The target is competence protein ComFB from Gammaproteobacteria.

Target sequence: MISISNFYENLVIDQIGRTCEARQLNLDYDATQDIACLALNQLPPRYIRHTIDTIFYIPDEERASIDNAVADAVSNAIDKVTDNPR

Starting minibinder: SERRERVRRLFDAAFELLRQLADRLPSADFAEARDILGRNRSAFERGDGDDFDDLLAALDRILTRSSDPKIRWAGRIIVAQVRRLLFEVEQ

The predicted pose of the binder on its target:
């Protein structure tokens, strides 16, 4: 079986959990999925085979940039979903 | 069932991510994390899966306490994989 994943998927899921906890939001599964999709669509495509190995090759400067980009994308996505509930 | 098979694949993904981190963790931390995942997988297979509340906190503590920021980052990814699993179990 071919095994390819988007580098950002678990970073986005982690950030959703952390941001919702900080904001005291309790979002359902559908909202969480909508937020993840919106956030992933704001991030550049980055497909990899081995996520953990990739992390250890990323320079510290790029890691900080990635953390900021993920946090911003998730914050924007939460705002969109909570401002326009379905 | 398809739902049970999806949950099994999510456990497999979490174990694979942890395996990739194994050589970078103290052996006691790796063993503890693997045991916690294993006990929860066994509980799920028995139908006792409703008691996952402490799983995330325990894994977060074990996998993100390292002084190495790349190990902490990798630990957060594993914790996120478990969060995806818990979302599926709770549906």
């Amino acid at each position: 079986m071919i095994s390819i994943s988007n580098f950002y998927e678990n970073l986005v899921i982690d950030q959703i959990g952390r941001t919702c906890e900080a904001r005291q939001l309790n979002l359902d599964y559908d909202a969480t999925q909508d937020i993840a999709c919106l956030a992933l669509n704001q991030l550049p495509p980055r497909y990899i085979r081995h996520t953990i190995d990739t992390i250890f090759y990323i320079p510290d400067e790029e890691r900080a940039s990635i953390d900021n980009a993920v946090a911003d994308a998730v914050s924007n996505a939460i705002d969109k979903v909570t401002d326009n509930p379905r | 069932s398809e739902r049970r098979e999806r949950v099994r694949r999510l456990f497999d993904a979490a174990f694979e991510l942890l395996r990739q981190l194994a050589d970078r963790l103290p052996s006691a931390d790796f063993a503890e994390a693997r045991d916690i995942l294993g006990r929860n997988r066994s509980a799920f297979e028995r139908g006792d899966g409703d008691d996952f509340d402490d799983l995330l906190a325990a894994l977060d503590r074990i996998l993100t306490r390292s002084s190495d920021p790349k190990i902490r980052w990798a630990g957060r990814i594993i914790v996120a994989q478990v969060r995806r699993l818990l979302f599926e179990v709770e549906q």

All structures and binding outcomes here are computed, not measured.

## Trial 1: K70V and I77L

Q: In binder helix 4, Lys70 hydrogen-bonds to the target backbone at Phe56 and Ile58, while Ile77 rests against target Asn10, Leu11, Thr51 and Ile55. Do K70V and I77L help or harm binding?

A: They harm it, the prediction says. Val70 loses both hydrogen bonds, which its side chain cannot make, and Leu77 leaves target Thr51. Either loss could matter.

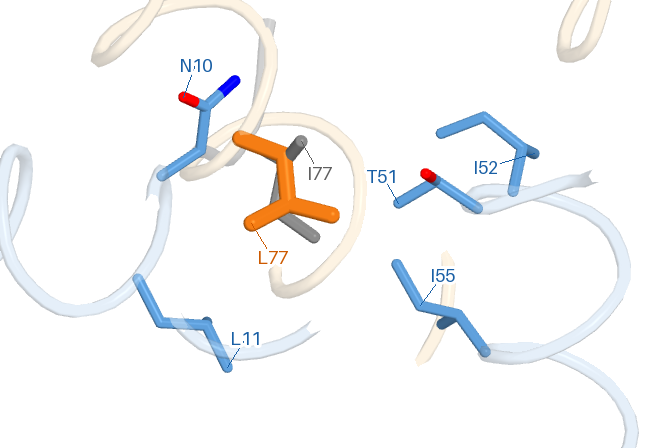
I77L (old side chain gray, new orange) among target Asn10, Leu11, Thr51 and Ile55 (blue). Dashes in these pictures mark polar contacts in a single prediction; only those that persist from model to model count as bonds in the text.

## Trial 2: L17V and I71N

Q: Binder Leu17, in helix 1, touches target Ile52, and binder Ile71 touches target Phe56. What affinity change is expected from L17V with I71N?

A: A predicted decrease. Val17 keeps its contact, but polar Asn71 hardly reaches Phe56, and hydrogen bonds to the target backbone disappear elsewhere. This hydrophobic patch probably needs fuller cover.

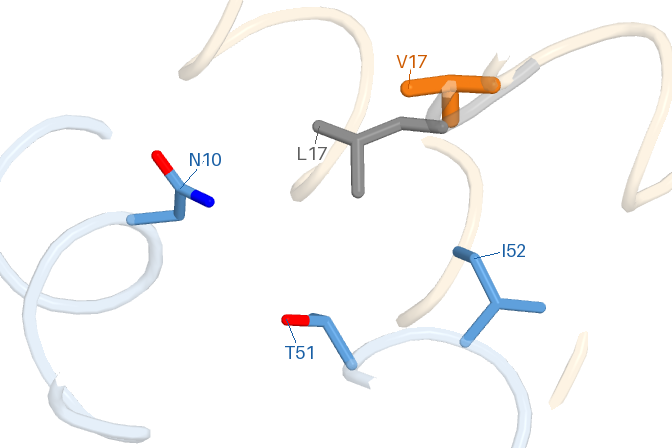
L17V beside target Thr51 and Ile52.

## Trial 3: A74Y and F87T

Q: Binder Ala74 nestles against target Ile52 and Phe56, and binder Phe87 against target Tyr29 and Thr32. Do A74Y and F87T compromise recognition?

A: Yes, predicted recognition suffers. Tyr74 reaches target Thr51 and Ile55 but leaves Phe56, and Thr87 loses Thr32. Helix 1 contacts also shift, suggesting that tyrosine crowds its neighbours.

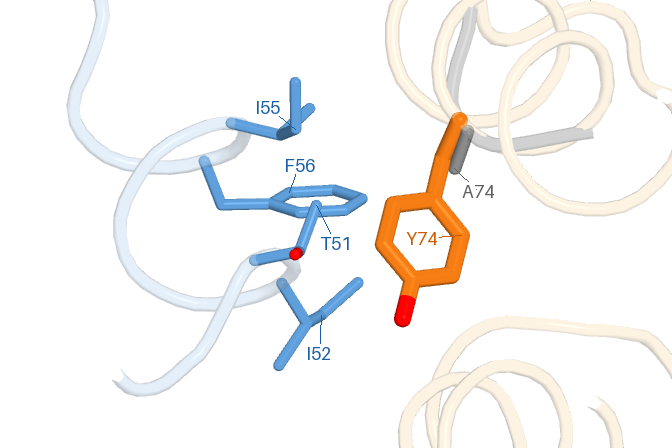
A74Y among target Thr51, Ile52, Ile55 and Phe56.

## Trial 4: R24A and R84W

Q: Binder Arg24 leans on target Phe56. Binder Arg84 forms a salt bridge with target Glu9, hydrogen-bonds to Asn10 and touches Ile13. Would R24A with R84W strengthen, weaken or preserve binding?

A: Weaken it, by this estimate. Ala24 only grazes Phe56. Trp84 lies against target Ile13 and Gln33, but that packing may not repay the lost polar bonds.

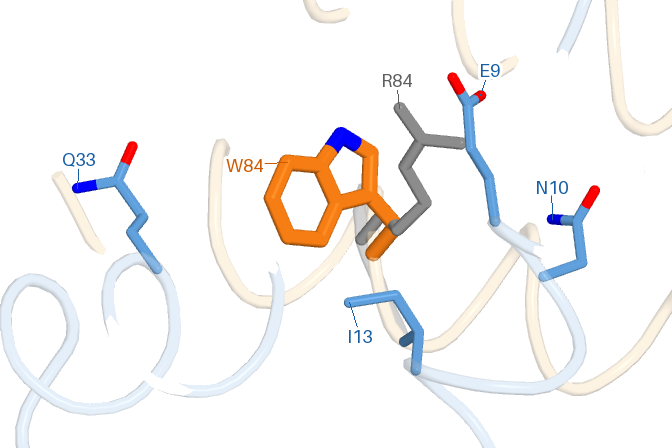
R84W near target Glu9, Asn10, Ile13 and Gln33.

## Trial 5: P69V and R76P

Q: Binder Pro69 scarcely meets target Arg63, while binder Arg76 pairs with target Asp14, close to positive Arg18. Do P69V and R76P help or harm?

A: They greatly harm predicted binding. The binder cannot be placed reliably, so there are no contacts to read. Proline lacks a backbone amide hydrogen and plausibly disrupts helix 4 at position 76.

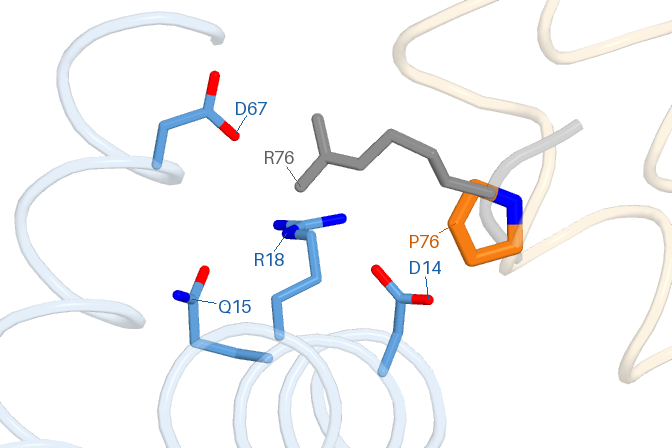
R76P near target Asp14, Arg18 and Asp67.

## Trial 6: P69E and A80G

Q: Binder Pro69 grazes target Arg63, and binder Ala80 presses against target Asn10, Ile13 and Asp14. How should affinity change with P69E and A80G?

A: It is predicted to rise, and both substitutions carry forward. Glu69 forms a salt bridge with Arg63, while Gly80 makes little contact. Binder Asp60 and Arg83 gain salt bridges to target Arg18 and Glu21, respectively. Removing a methyl group may let the helices settle closer, though neither substitution is tested alone.

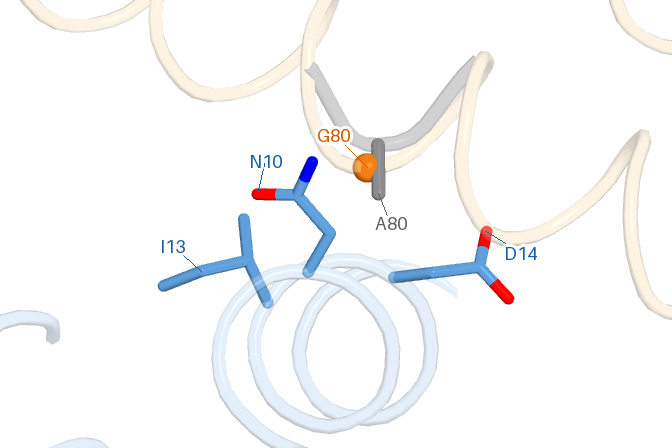
A80G facing target Asn10, Ile13 and Asp14.

## Trial 7: W73F and F87L

Q: Binder Trp73 sits among target Phe7, Leu11, Ile55, Ile58, Arg63 and Ile66, hydrogen-bonding to Asp67. Binder Phe87 covers target Tyr29 and Thr32. Do W73F and F87L compromise recognition?

A: No, predicted recognition improves, and both are kept. Phe73 retains Leu11, Ile55, Arg63 and Asp67, minus the hydrogen bond. Leu87 keeps both partners, and binder Glu88 regains a hydrogen bond to target Tyr29. Smaller hydrophobic side chains may fit more comfortably.

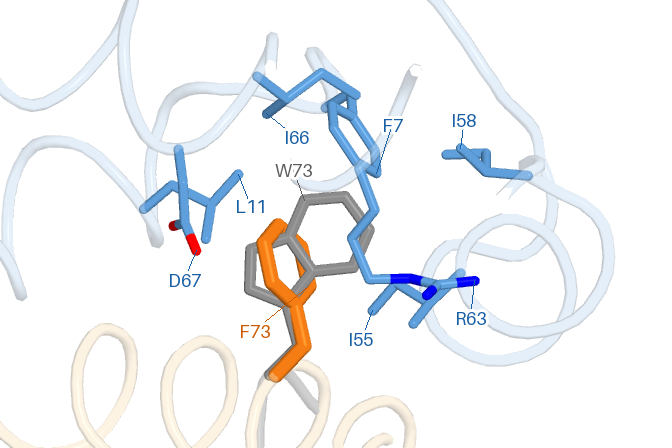
W73F among target Leu11, Ile55, Arg63 and Asp67.

## Trial 8: R19E and K70L

Q: Binder Arg19 has no lasting target contact, and binder Lys70 now lies along target Phe56 and Arg63. Would R19E with K70L strengthen, weaken or preserve binding?

A: Preserve it, by this estimate, so the best design so far stands. Leu70 touches the same residues, suggesting that lysine's hydrocarbon stem matters more here than its charge.

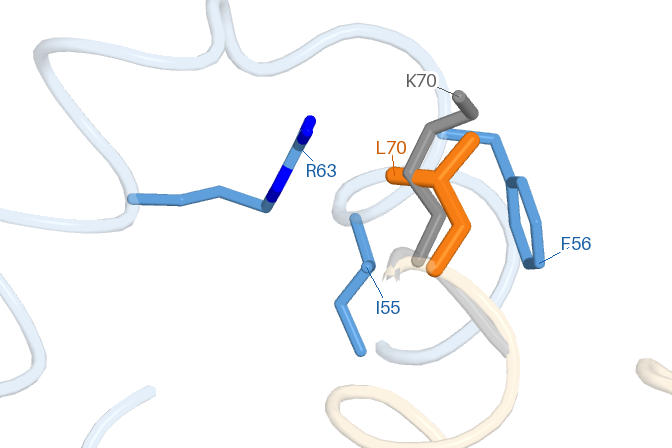
K70L beside target Phe56 and Arg63.

## Trial 9: I77V and L87F

Q: Binder Ile77 contacts target Leu11, Thr51 and Ile55, and its backbone hydrogen-bonds to Asn10. Binder Leu87 meets target Tyr29 and Thr32. Do I77V and L87F help or harm?

A: Neither, really, in the prediction, and they are not kept. Val77 loses the hydrogen bond and trades target Ile55 for Ile52, while Phe87 keeps both partners. Similar hydrophobic cover apparently suffices.

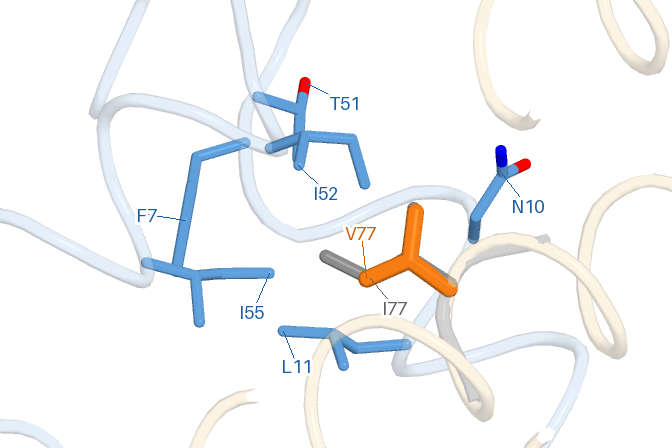
I77V among target Asn10, Leu11, Ile52 and Ile55.

## Trial 10: R83Y and R84W

Q: Binder Arg83 and Arg84 form salt bridges with target Glu21 and Glu9, respectively. What affinity change is expected from R83Y with R84W?

A: A computed decrease. Both rings touch target Ile13, but the salt bridges vanish, along with a hydrogen bond to target Asn10. This acidic stretch seems to favor positive charge over aromatic bulk.

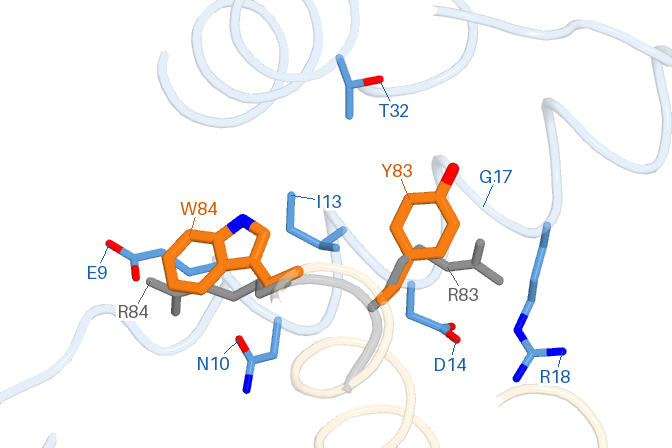
R83Y and R84W near target Glu9, Asn10, Ile13 and Gly17.

## Trial 11: I77N and R83E

Q: Binder Ile77 touches target Asn10, Leu11, Thr51 and Ile55, while binder Arg83 pairs with target Glu21. Do I77N and R83E compromise recognition?

A: Yes, as modelled. Asn77 adds a hydrogen bond to Asn10 but abandons Leu11 and Thr51. Glu83 loses the salt bridge and sits near target Asp14. Poorer packing and charge repulsion may both contribute.

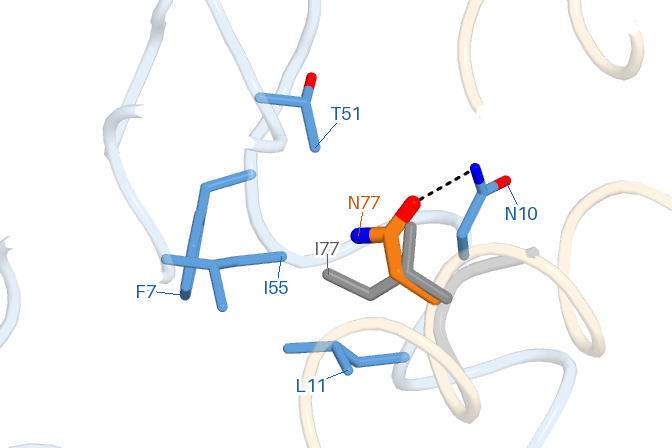
I77N among target Asn10, Leu11, Thr51 and Ile55.

## Trial 12: E69S and Q81M

Q: In the best design so far, Glu69 only brushes target Arg63, and Gln81 hydrogen-bonds to target Asn10. Would E69S with Q81M strengthen, weaken or preserve binding?

A: Preserve it, by this estimate, and neither is adopted. Ser69 gains a hydrogen bond to Arg63, while Met81 exchanges its bond to Asn10 for packing. The gains and losses may cancel.

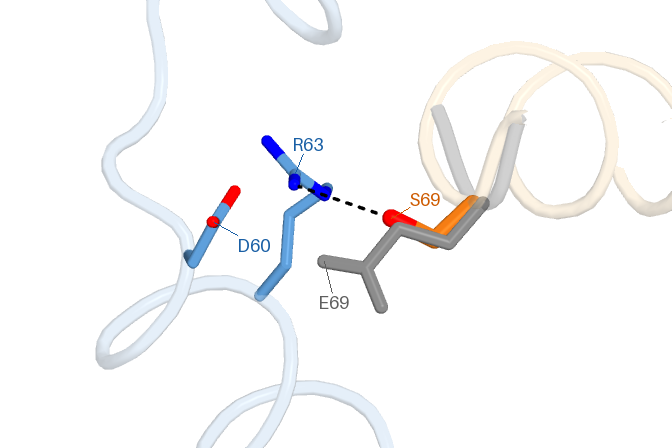
E69S near target Asp60 and Arg63.

## Trial 13: R24L and K70W

Q: Binder Arg24 here pairs with target Asp53 and touches Phe56, while binder Lys70 meets target Phe56 and Arg63. Do R24L and K70W help or harm?

A: They harm predicted binding severely. Leu24 loses steady contact. Trp70 adds target Ile55, but binder Leu21 and Ile71 both leave Phe56. The large ring may pry this patch apart, compounding the lost salt bridge.

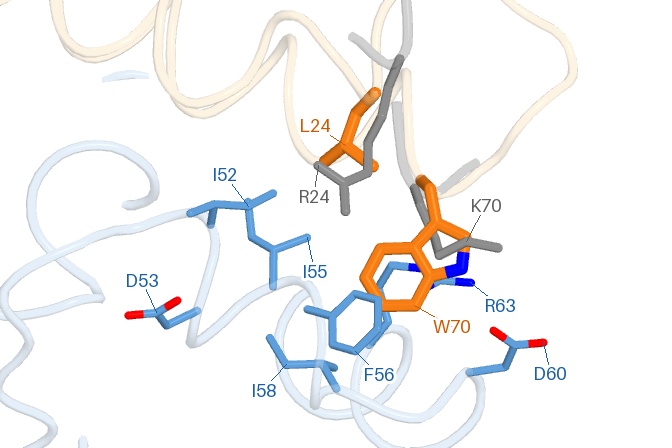
K70W and R24L around target Asp53, Ile55, Phe56 and Arg63.

## Trial 14: I77A and G80T

Q: Binder Ile77 fills space beside target Leu11 and Ile55, and binder Gly80 skims target Asn10, Ile13 and Asp14. How should affinity change with I77A and G80T?

A: A large drop is predicted, with no trustworthy bound arrangement to inspect. Alanine plausibly leaves a cavity, while branched threonine adds bulk where there is little room.

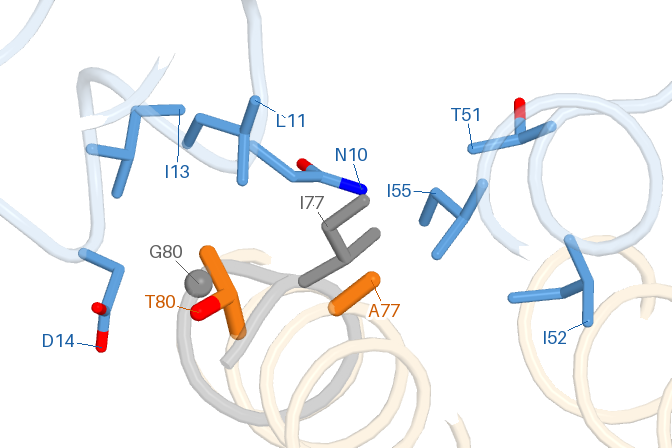
I77A and G80T near target Asn10, Leu11, Ile13 and Asp14.

## Trial 15: A13S and V79T

Q: Binder Ala13 makes no consistent target contact, and binder Val79 hardly reaches target Asp14 and Arg18. Do A13S and V79T compromise recognition?

A: No, modelled recognition improves, and both carry forward. Thr79, similar in shape to valine, hydrogen-bonds to both charged residues. Its hydroxyl is the likelier cause, since binder Ser13 stays off the interface, but the two are not tested separately.

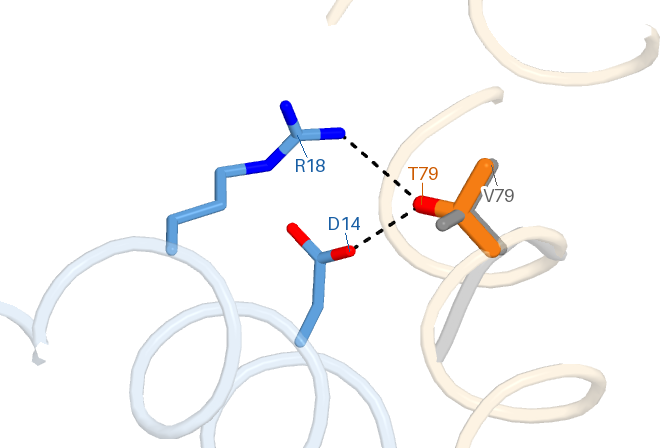
V79T beside target Asp14 and Arg18.

## Trial 16: D60F and R84D

Q: Binder Asp60, in helix 3, pairs with target Arg18, and binder Arg84 with target Glu9. Would D60F with R84D strengthen, weaken or preserve binding?

A: Weaken it sharply, by this estimate. Phe60 touches Arg18 and Asp84 touches target Ile13, but both salt bridges disappear, as does binder Thr79's bond to Arg18. Lost charge pairing is the likely reason.

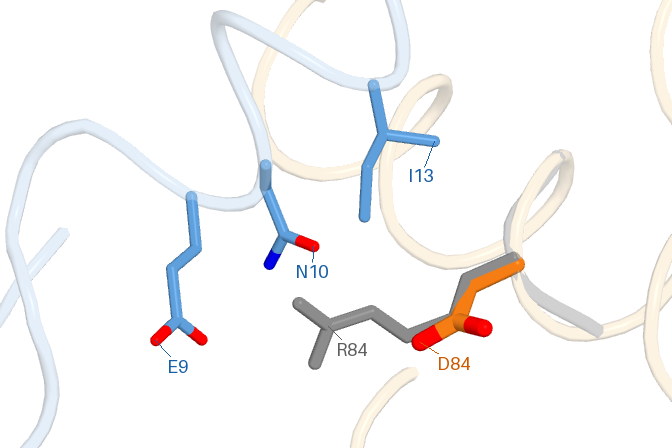
R84D near target Glu9, Asn10 and Ile13.

## Trial 17: T79N and G80S

Q: Binder Thr79 hydrogen-bonds to target Asp14 and Arg18, while binder Gly80 lightly meets target Asn10, Ile13 and Asp14. Do T79N and G80S help or harm?

A: They do great harm to predicted binding. Asn79 loses both bonds. Ser80 presses into its neighbours and hydrogen-bonds to Asn10, but binder Ile77's backbone bond to that residue goes. Even serine may be too large here.

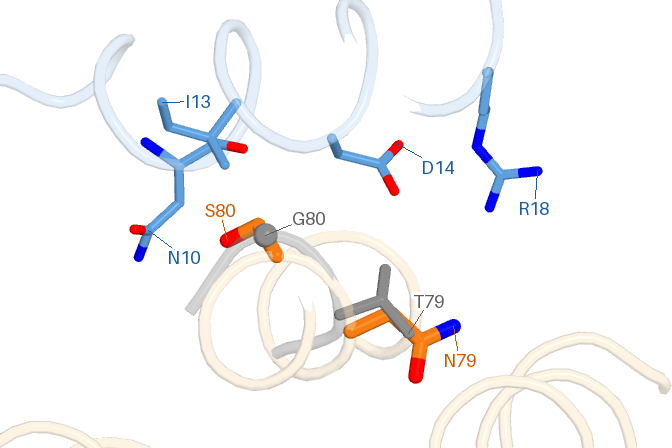
G80S and T79N facing target Asn10, Ile13, Asp14 and Arg18.

## Trial 18: D60F and F73H

Q: Binder Asp60 pairs with target Arg18, and binder Phe73 sits among target Leu11, Ile55, Arg63, Ile66 and Asp67. What affinity change is expected from D60F with F73H?

A: A predicted decrease. His73 hydrogen-bonds to Asp67 but leaves Leu11 and Ile66, and Phe60 forfeits the salt bridge. The new bond probably cannot offset those losses.

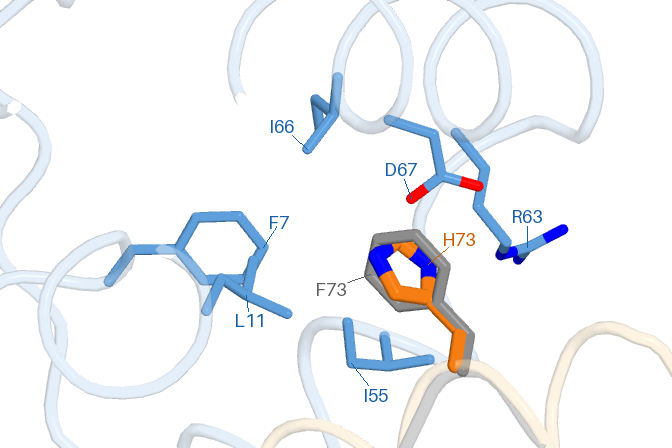
F73H among target Leu11, Ile55, Ile66 and Asp67.

## Trial 19: Q20R and E69S

Q: Binder Gln20 touches target Ile52, and binder Glu69 now pairs with target Arg63, near the target's own Asp60. Do Q20R and E69S compromise recognition?

A: No, predicted recognition is essentially unaffected, and neither is kept. Arg20 adds a hydrogen bond to target His50 and a salt bridge to Asp53, while Ser69 hydrogen-bonds to Arg63. Packing lost at binder Ala74 and Arg76 may offset the gains.

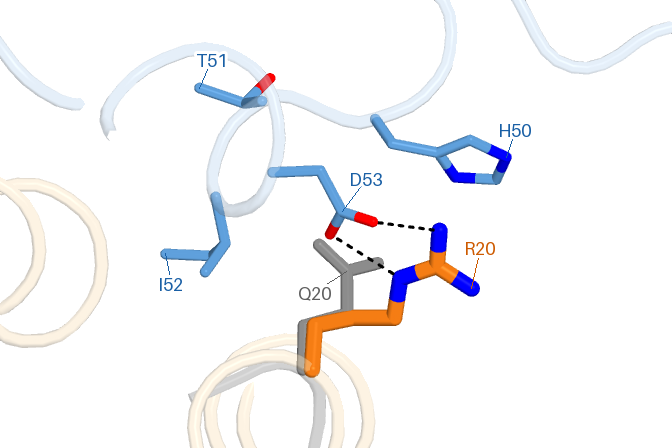
Q20R beside target His50, Ile52 and Asp53.

## What ComFB wants from a binder

The overall best design carries A13S, P69E, W73F, V79T, A80G and F87L, and is predicted to bind far better than the start.

Final sequence: SERRERVRRLFDSAFELLRQLADRLPSADFAEARDILGRNRSAFERGDGDDFDDLLAALDRILTRSSDEKIRFAGRIITGQVRRLLLEVEQ

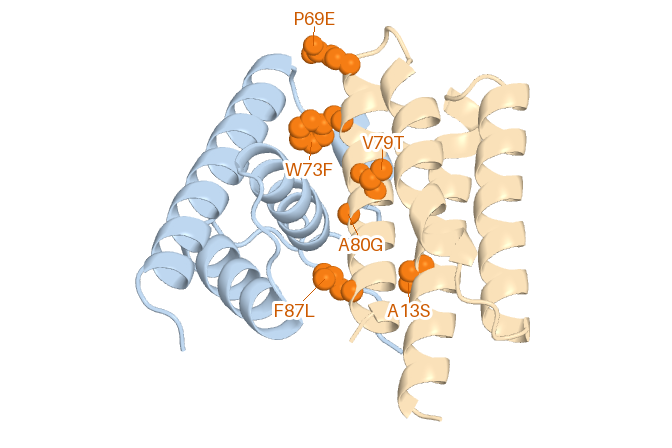
The final complex, with the target pale blue, the binder pale orange and substituted side chains as orange spheres.

Because substitutions come in pairs, preferences at single positions are inferences. The predictions favor an interface carried by binder helix 4, with moderately sized hydrophobic side chains: Phe73 and Ile77 against target Leu11 and Ile55, and leucine or phenylalanine at 87 against target Tyr29 and Thr32. Binder Leu17, Leu21, Ile71 and a small Ala74 cover target Ile52 and Phe56, assisted by binder Arg24.

Along the target's charged helix, the predictions favor glycine at binder position 80, threonine at 79, arginines at 76, 83 and 84 facing acidic residues, and aspartate at 60 facing target Arg18. Binder positions 20, 69 and 81 appear more tolerant.

They disfavor proline in the middle of helix 4, large rings at 70 or 74, added bulk at 80, polar replacements for hydrophobic contacts, and giving up the salt bridges at 60, 83 and 84.